Mutants of a minibinder against bacterial ElaA

The target is the bacterial protein ElaA: MAWKIKAFNELTTTELYRILQLRCQVFIVEQECPYLDIDYLDIDANHLFLEEDDEIIAYCRLLDPGVTFQEASIGRVLVREDHRKKGLSHQMMLKAIAFHFDQKDYPSITLSGQTYLLEFYKGLGFEVVGSPYLEDNIEHIDLQLNRK

The starting minibinder is: NDENFMKSLFRAIGYSLDYRMRKPGYTRDDAIDYLRMVAADFEMSDEEYDELREYADELLEELEAQR

This is the structural model for those sequences.
């Protein structure tokens, strides 16, 4: 198993296809939620993913400041169904935080998390900013982690 | 390079420790268990784990002093 972080133009066409297939499977098919997941933000993003036996089993999208929030952001956080409950999302988020704070030298990370995952994000040091809201009929809340 | 990334990872782990140590009943032994779990997940060498512990033990002393 190998973790990779690649800019969009560094992805092979096969890697891109696997990422988009997995996002579709989890966020649209599994969640039964039709929405336009491919939003052009992928083109200017860094992509953090875990590869095992030529399959992608965990993924998140790393966005620069000024794209979705004034701060840097992390989105599209997923683990493939058959690899859940193994700490992969926690491990991935630690890598994402390290990338933004120390590789990119950004001072802050803001993300929109589904409220049922609130304790997961707090366990990484994130703090709630603002109030809950609906996005695609799913309750979300913004969370922020500041580099200390 | 790999050394710089590992130190960046230690800081990220530190934010999680800071949160956890603020929880009532969370002990230093619980923190050490967490550090061992994370080290295993990242397949850290013994040397890398020693470096993690050096960083984390200093942080834990500071956090315990604030209680």
């Amino acid at each position: 198993m190998a973790w990779k972080i690649k800019a969009f133009n560094e992805l092979t066409t096969t890697e891109l296809y696997r990422i988009l297939q997995l996002r579709c499977q989890v966020f649209i098919v599994e969640q039964e939620c039709p929405y336009l997941d491919i939003d052009y933000l992928d083109i200017d993003a860094n992509h953090l993913f875990l590869e095992e036996d030529d399959e992608i089993i965990a993924y998140c999208r790393l966005l620069d400041p000024g794209v979705t929030f004034q701060e840097a952001s992390i989105g599209r956080v997923l683990v493939r169904e058959d690899h859940r409950k193994k700490g992969l999302s926690h491990q991935m988020m630690l890598k994402a935080i390290a990338f933004h704070f120390d590789q990119k030298d950004y001072p802050s990370i803001t993300l929109s998390g589904q409220t049922y995952l609130l304790e997961f994000y707090k366990g990484l040091g994130f703090e709630v900013v603002g109030s809950p809201y609906l996005e695609d009929n799913i309750e979300h809340i913004d969370l922020q982690l500041n580099r200390k | 390079n790999d050394e710089n990334f590992m130190k960046s990872l230690f800081r990220a782990i530190g934010y999680s420790l800071d949160y956890r140590m603020r929880k009532p009943g969370y002990t230093r032994d619980d923190a050490i268990d967490y550090l061992r779990m994370v080290a295993a997940d990242f397949e850290m060498s013994d040397e890398e784990y020693d470096e993690l512990r050096e960083y984390a033990d200093e942080l834990l002393e500071e956090l315990e002093a604030q209680r």

All structures and effects on binding described here are computed from a model of the interface, and none is measured.

The first mutant, D18E, lengthens an acidic residue in binder helix 1 that forms a salt bridge with target K148. Predicted binding is about equivalent to that of the starting design, which remains the incumbent. E18 keeps the salt bridge and also packs against K148, suggesting that either acid can serve.

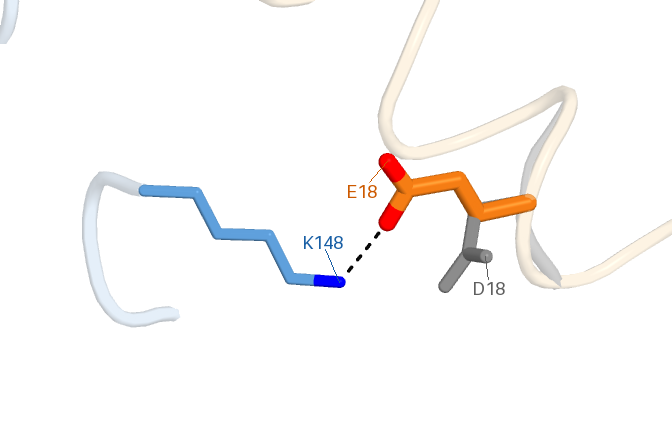
D18E is shown beside target K148, with the old side chain gray, the new one orange and the target blue. Throughout, dashed lines are the polar contacts of just the one model drawn; the description keeps to bonds found in a majority of the models.

A12F replaces a helix 1 alanine that rests against target L94 and I97. Upon mutation, the complex is predicted to form far less readily. No reliable binding pose emerges, probably because a phenyl ring cannot fit where a methyl group sat.

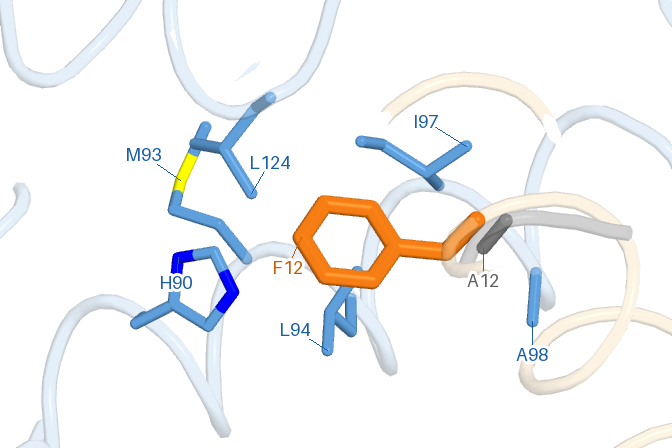
A12F is laid onto the earlier design's pose, near target L94, I97, A98 and L124.

R11N/V38L changes both binder helices. R11 in helix 1 pairs with target D102 but lies near the like charge of target R147, while V38 in helix 2 grazes target L94. With these mutations, binding is expected to be better, and this mutant becomes the incumbent. N11 scarcely reaches D102, whereas L38 packs against L94. Binder D41 gains contact with target Q91, and binder Y15 loses contact with target I97. Fuller nonpolar packing or reduced repulsion could explain the gain, but the mutations are not tested separately.

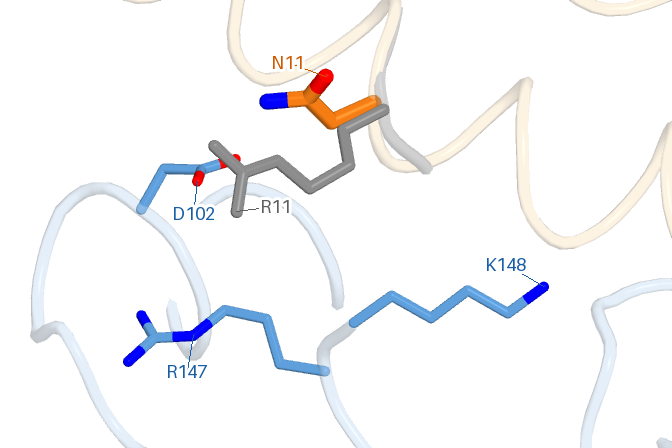
R11N is shown with target D102, R147 and K148.

R20F alters a helix 1 arginine that only brushes target H90 and G123. Predicted binding deteriorates sharply relative to the incumbent, and the binder cannot be placed with confidence. The arginine's sparse contacts do not explain so large a loss.

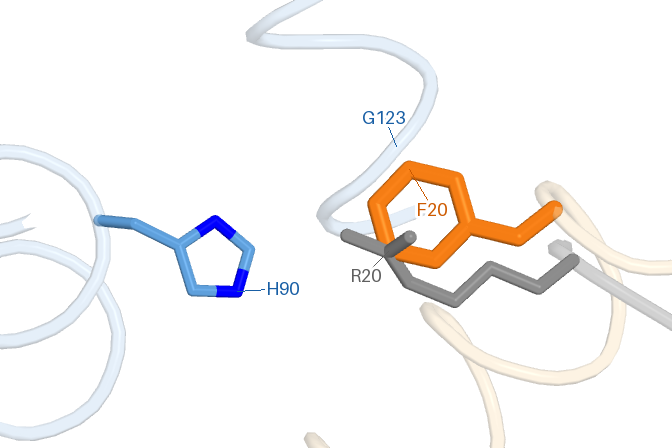
R20F is shown with target H90 and G123.

S8G removes a helix 1 side chain that lies against target A98 and D102. Computed binding rises, and the mutation is carried forward. G8 makes little contact with either residue, while binder N11 gains a hydrogen bond to D102. Losing the serine may let the helix settle more favorably here.

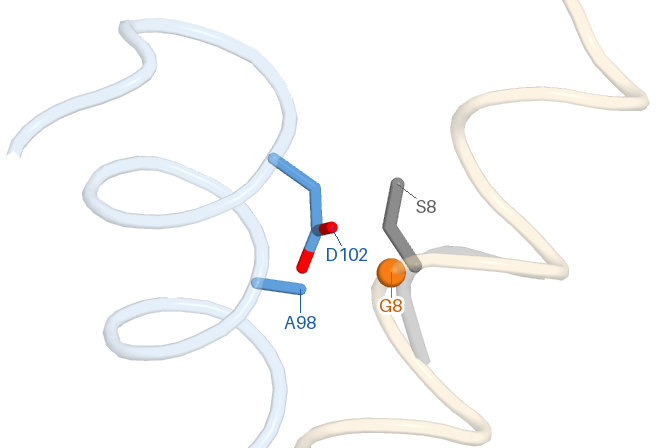
S8G is shown with target A98 and D102.

Y19D replaces a helix 1 tyrosine that hydrogen-bonds to target E119 and covers target K122 and G123. Predicted binding is far worse than the incumbent's, with no dependable pose. Aspartate presumably forfeits the ring's packing and brings a negative charge toward E119.

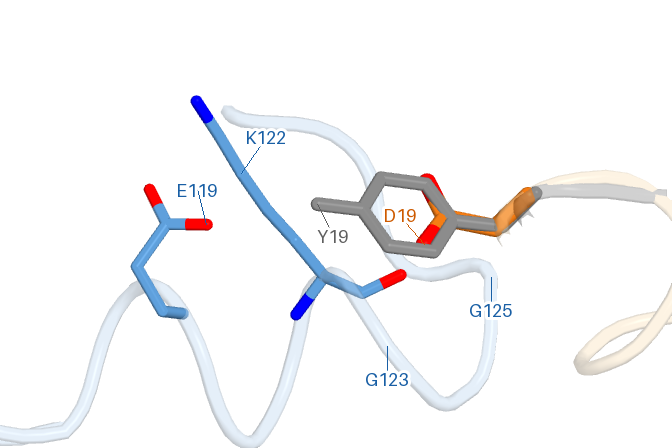
Y19D is shown with target E119, K122, G123 and G125.

L9I exchanges a helix 1 leucine, in contact with target L94, for its isomer. The modelled complex forms more readily, making this mutant the incumbent. I9 meets target K95 and A98 instead, and binder D41 trades its packing against target Q91 for a backbone hydrogen bond. Branching closer to the main chain may fit this stretch of the target helix better.

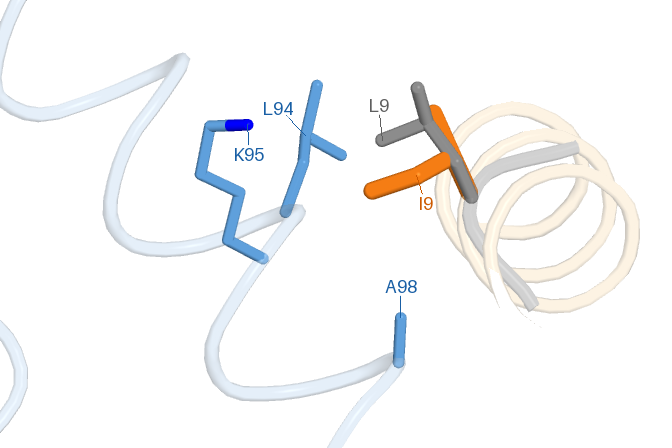
L9I is shown with target L94, K95 and A98.

G8L adds a branched side chain where the binder's glycine skims target A98 and D102. With this mutation, binding is expected to be much poorer. L8 presses against D102, where its nonpolar bulk probably crowds the interface and shields the carboxylate from water.

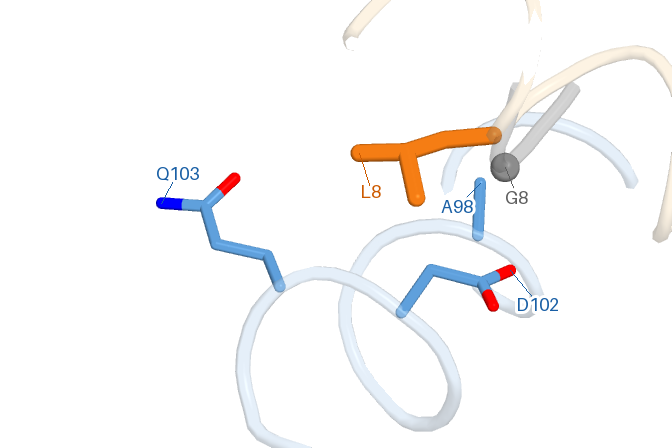
G8L is shown with target A98, D102 and Q103.

G8A gives the same glycine, beside target A98 and D102, a methyl group. Predicted binding holds steady, and the incumbent keeps G8. A8 contacts both residues, and binder F5 reaches target Q103. The site appears to accept a methyl group more easily than the longer side chains of serine or leucine.

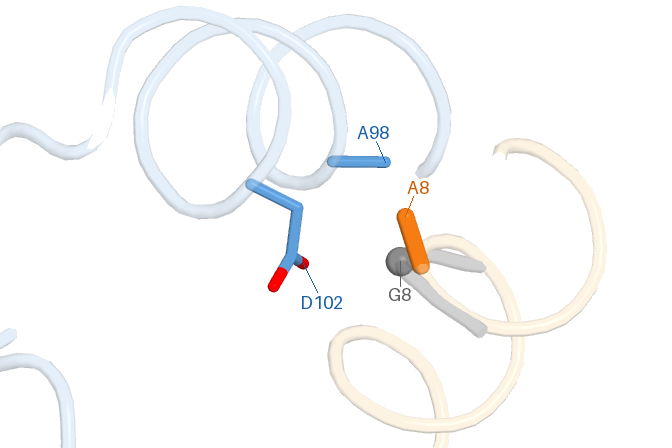
G8A is shown with target A98 and D102.

D41T/F42Y changes neighbors in helix 2, where D41 has a backbone hydrogen bond to target Q91 and F42 lies against target Q91, L94 and K95. Computed binding drops steeply. T41 packs against Q91, Y42 retains the ring contacts and hydrogen-bonds to the Q91 backbone, and binder F5 meets target A98. These contacts do not account for the loss, which cannot be assigned to either mutation.

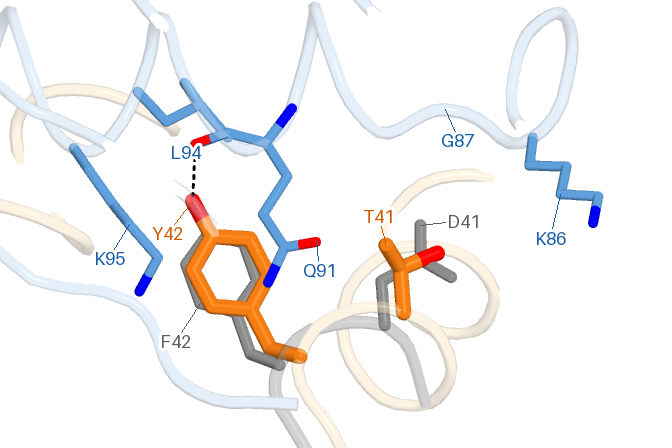
D41T/F42Y is shown with target G87, Q91, L94 and K95.

G8S/I9F restores serine where glycine grazes target A98 and D102, and replaces the isoleucine that contacts target K95 and A98. The prediction is far worse than for the incumbent. S8 packs against and hydrogen-bonds to D102, while F9 contacts target L94 and A98. Binder N11 loses its bond to D102, and binder D41 reverts to packing against target Q91. The added bulk may displace helix 1, although each mutation's share is unresolved.

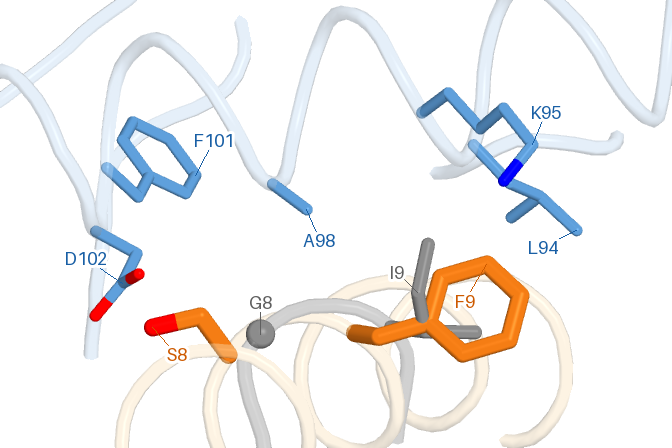
G8S/I9F is shown with target L94, K95, A98, F101 and D102.

A12M substitutes a long, flexible side chain for the alanine facing target L94 and I97. The complex is predicted to form far less readily, and its arrangement is uncertain. Flexibility apparently does not make up for the extra volume.

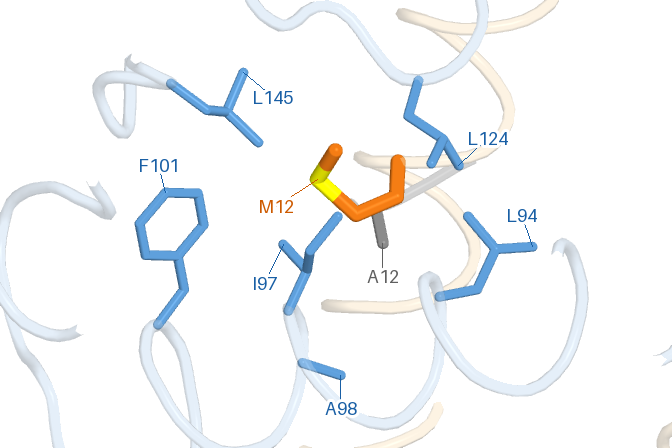
A12M is shown with target L94, I97, F101, L124 and L145.

A12Y/L38E replaces that same alanine together with the helix 2 leucine that rests on target L94. With both mutations, binding is expected to be much poorer, and no trustworthy pose results. Tyrosine may be too large and glutamate may place a charge against a nonpolar surface, but the two effects cannot be separated.

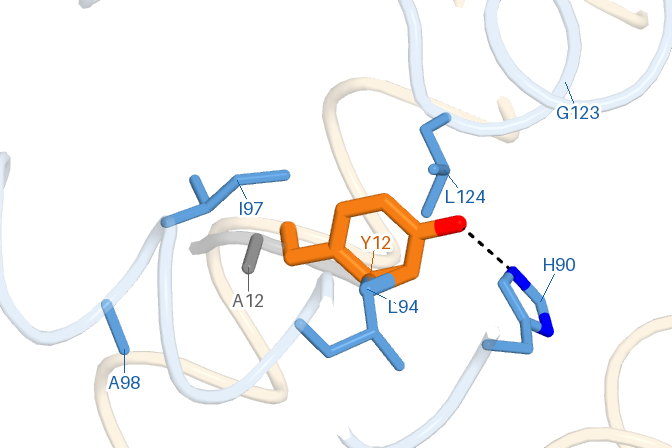
A12Y is shown with target H90, L94, I97 and L124.

D41I replaces the helix 2 aspartate that shares a backbone hydrogen bond with target Q91. Modelled binding holds steady, leaving the incumbent in place. I41 packs against target G87 and Q91, which suggests that the position does not need a charge.

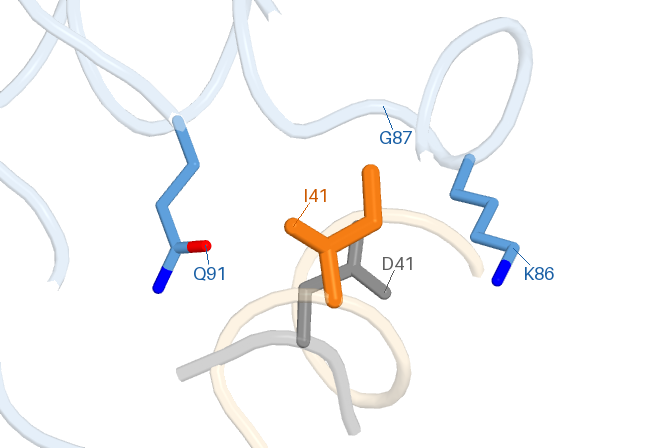
D41I is shown with target K86, G87 and Q91.

F42S removes the helix 2 ring that spans target Q91, L94 and K95. Predicted binding stays level, and the incumbent retains F42. S42 only brushes Q91, so the ring seems to contribute less than its contacts imply.

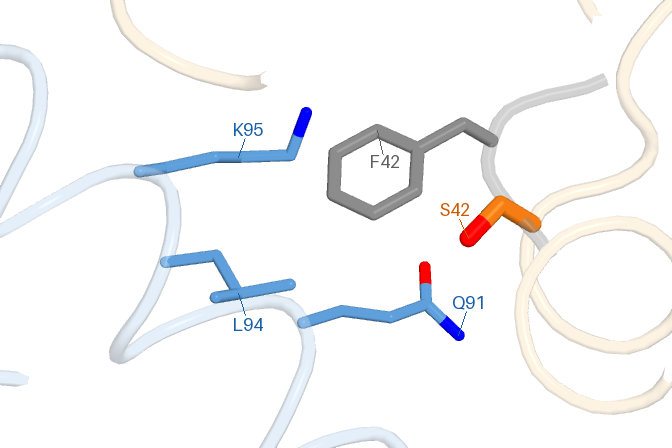
F42S is shown with target Q91, L94 and K95.

N11R/D18E revisits two helix 1 positions, where N11 hydrogen-bonds to target D102 and D18 pairs with target K148. Predicted binding is better, and this mutant becomes the incumbent. R11 forms a salt bridge with D102, now without a close approach to target R147, and E18 adds packing to the K148 salt bridge. Binder F5 also gains contacts with target A98, F99 and Q103. The two charge pairs may seat the helix more fully. D18E alone was neutral in the starting design, but neither mutation is isolated in this background.

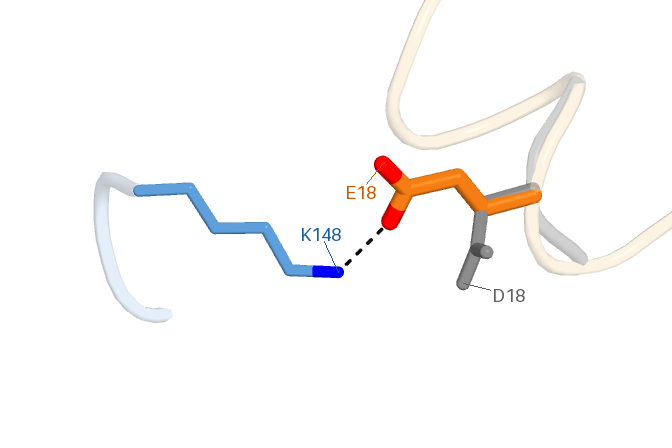
D18E is shown with target K148.

A12L places leucine at the binder alanine that contacts target L94 and I97. The modelled complex forms far less readily and has no well-defined pose. As with phenylalanine and methionine, lack of room is the likely cause.

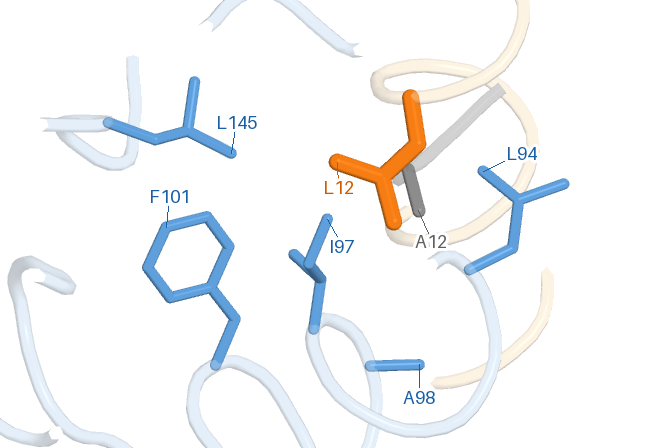
A12L is shown with target L94, I97, A98, F101 and L145.

D41S shortens the helix 2 residue linked to target Q91 by a backbone hydrogen bond. Binding is expected to be comparable, and the incumbent stands. S41 keeps that bond and adds another to Q91, while binder R22 forms a salt bridge with target E127. Competition from water may limit the value of these polar contacts.

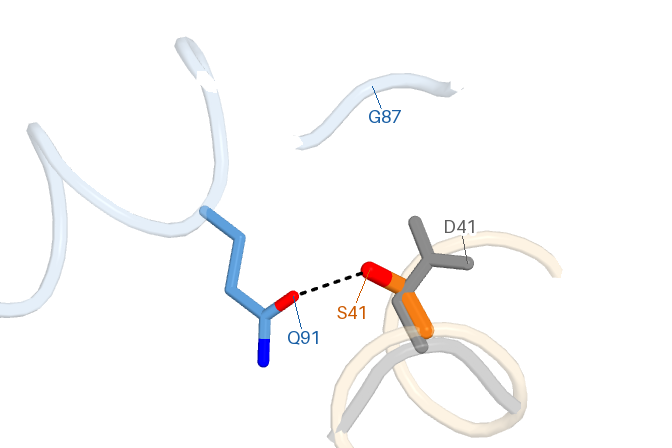
D41S is shown with target G87 and Q91.

F42M exchanges the ring lying against target Q91, L94 and K95 for a flexible chain. Computed binding stays level, and the mutation is not kept. M42 packs only against Q91, binder F5 gains contact with target I5, and binder I9 loses contact with target A98. The aromatic ring again appears dispensable.

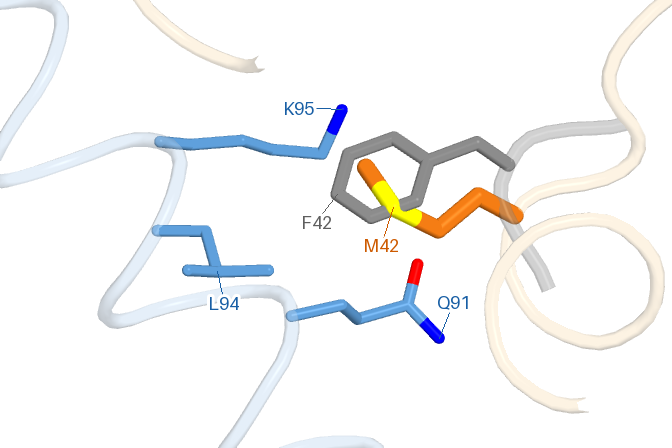
F42M is shown with target Q91, L94 and K95.

The best design overall is the incumbent produced by N11R/D18E. Because position 11 has returned to arginine, it differs from the start by S8G/L9I/D18E/V38L. Its predicted binding is far better than that of the start, and its interface is modelled with confidence.

Its sequence is: NDENFMKGIFRAIGYSLEYRMRKPGYTRDDAIDYLRMLAADFEMSDEEYDELREYADELLEELEAQR

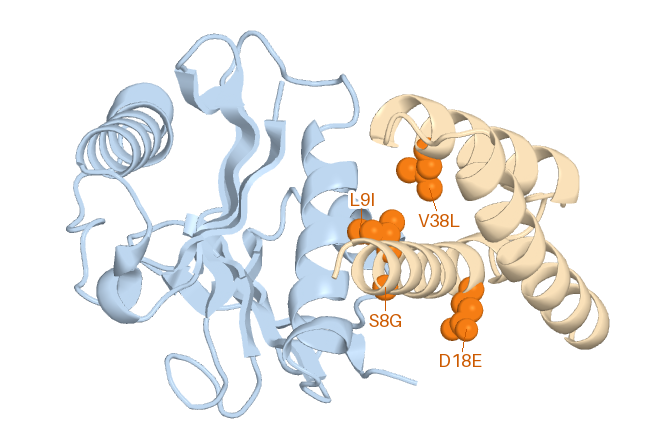
The whole final complex is shown with the target pale blue, the binder pale orange and the side chains that differ from the start as orange spheres.

The predictions favor a binder that lays helix 1 closely against the target surface around L94, I97, A98 and D102, with small residues at binder positions 8 and 12. Glycine or alanine suits position 8, and alanine is preferred to every larger residue tried at position 12. Nonpolar side chains surround these positions in the best design: binder I13 and L38 cover target L94, binder I9 meets target K95 and A98, and binder F5 extends to target F99 and Q103.

The favored design also pairs binder R11 with target D102, and an acid at binder position 18 with target K148. Binder Y19 supplies both ring packing and a hydrogen bond to target E119. Binder Y15, S16 and Y34 make further hydrogen bonds but, like F5 and I13, are not varied. Binder positions 41 and 42 tolerate several single mutations without predicted gain. The predictions argue against bulk at positions 8 and 12, aspartate at 19 and phenylalanine at 20, as well as the combinations D41T/F42Y, G8S/I9F and A12Y/L38E.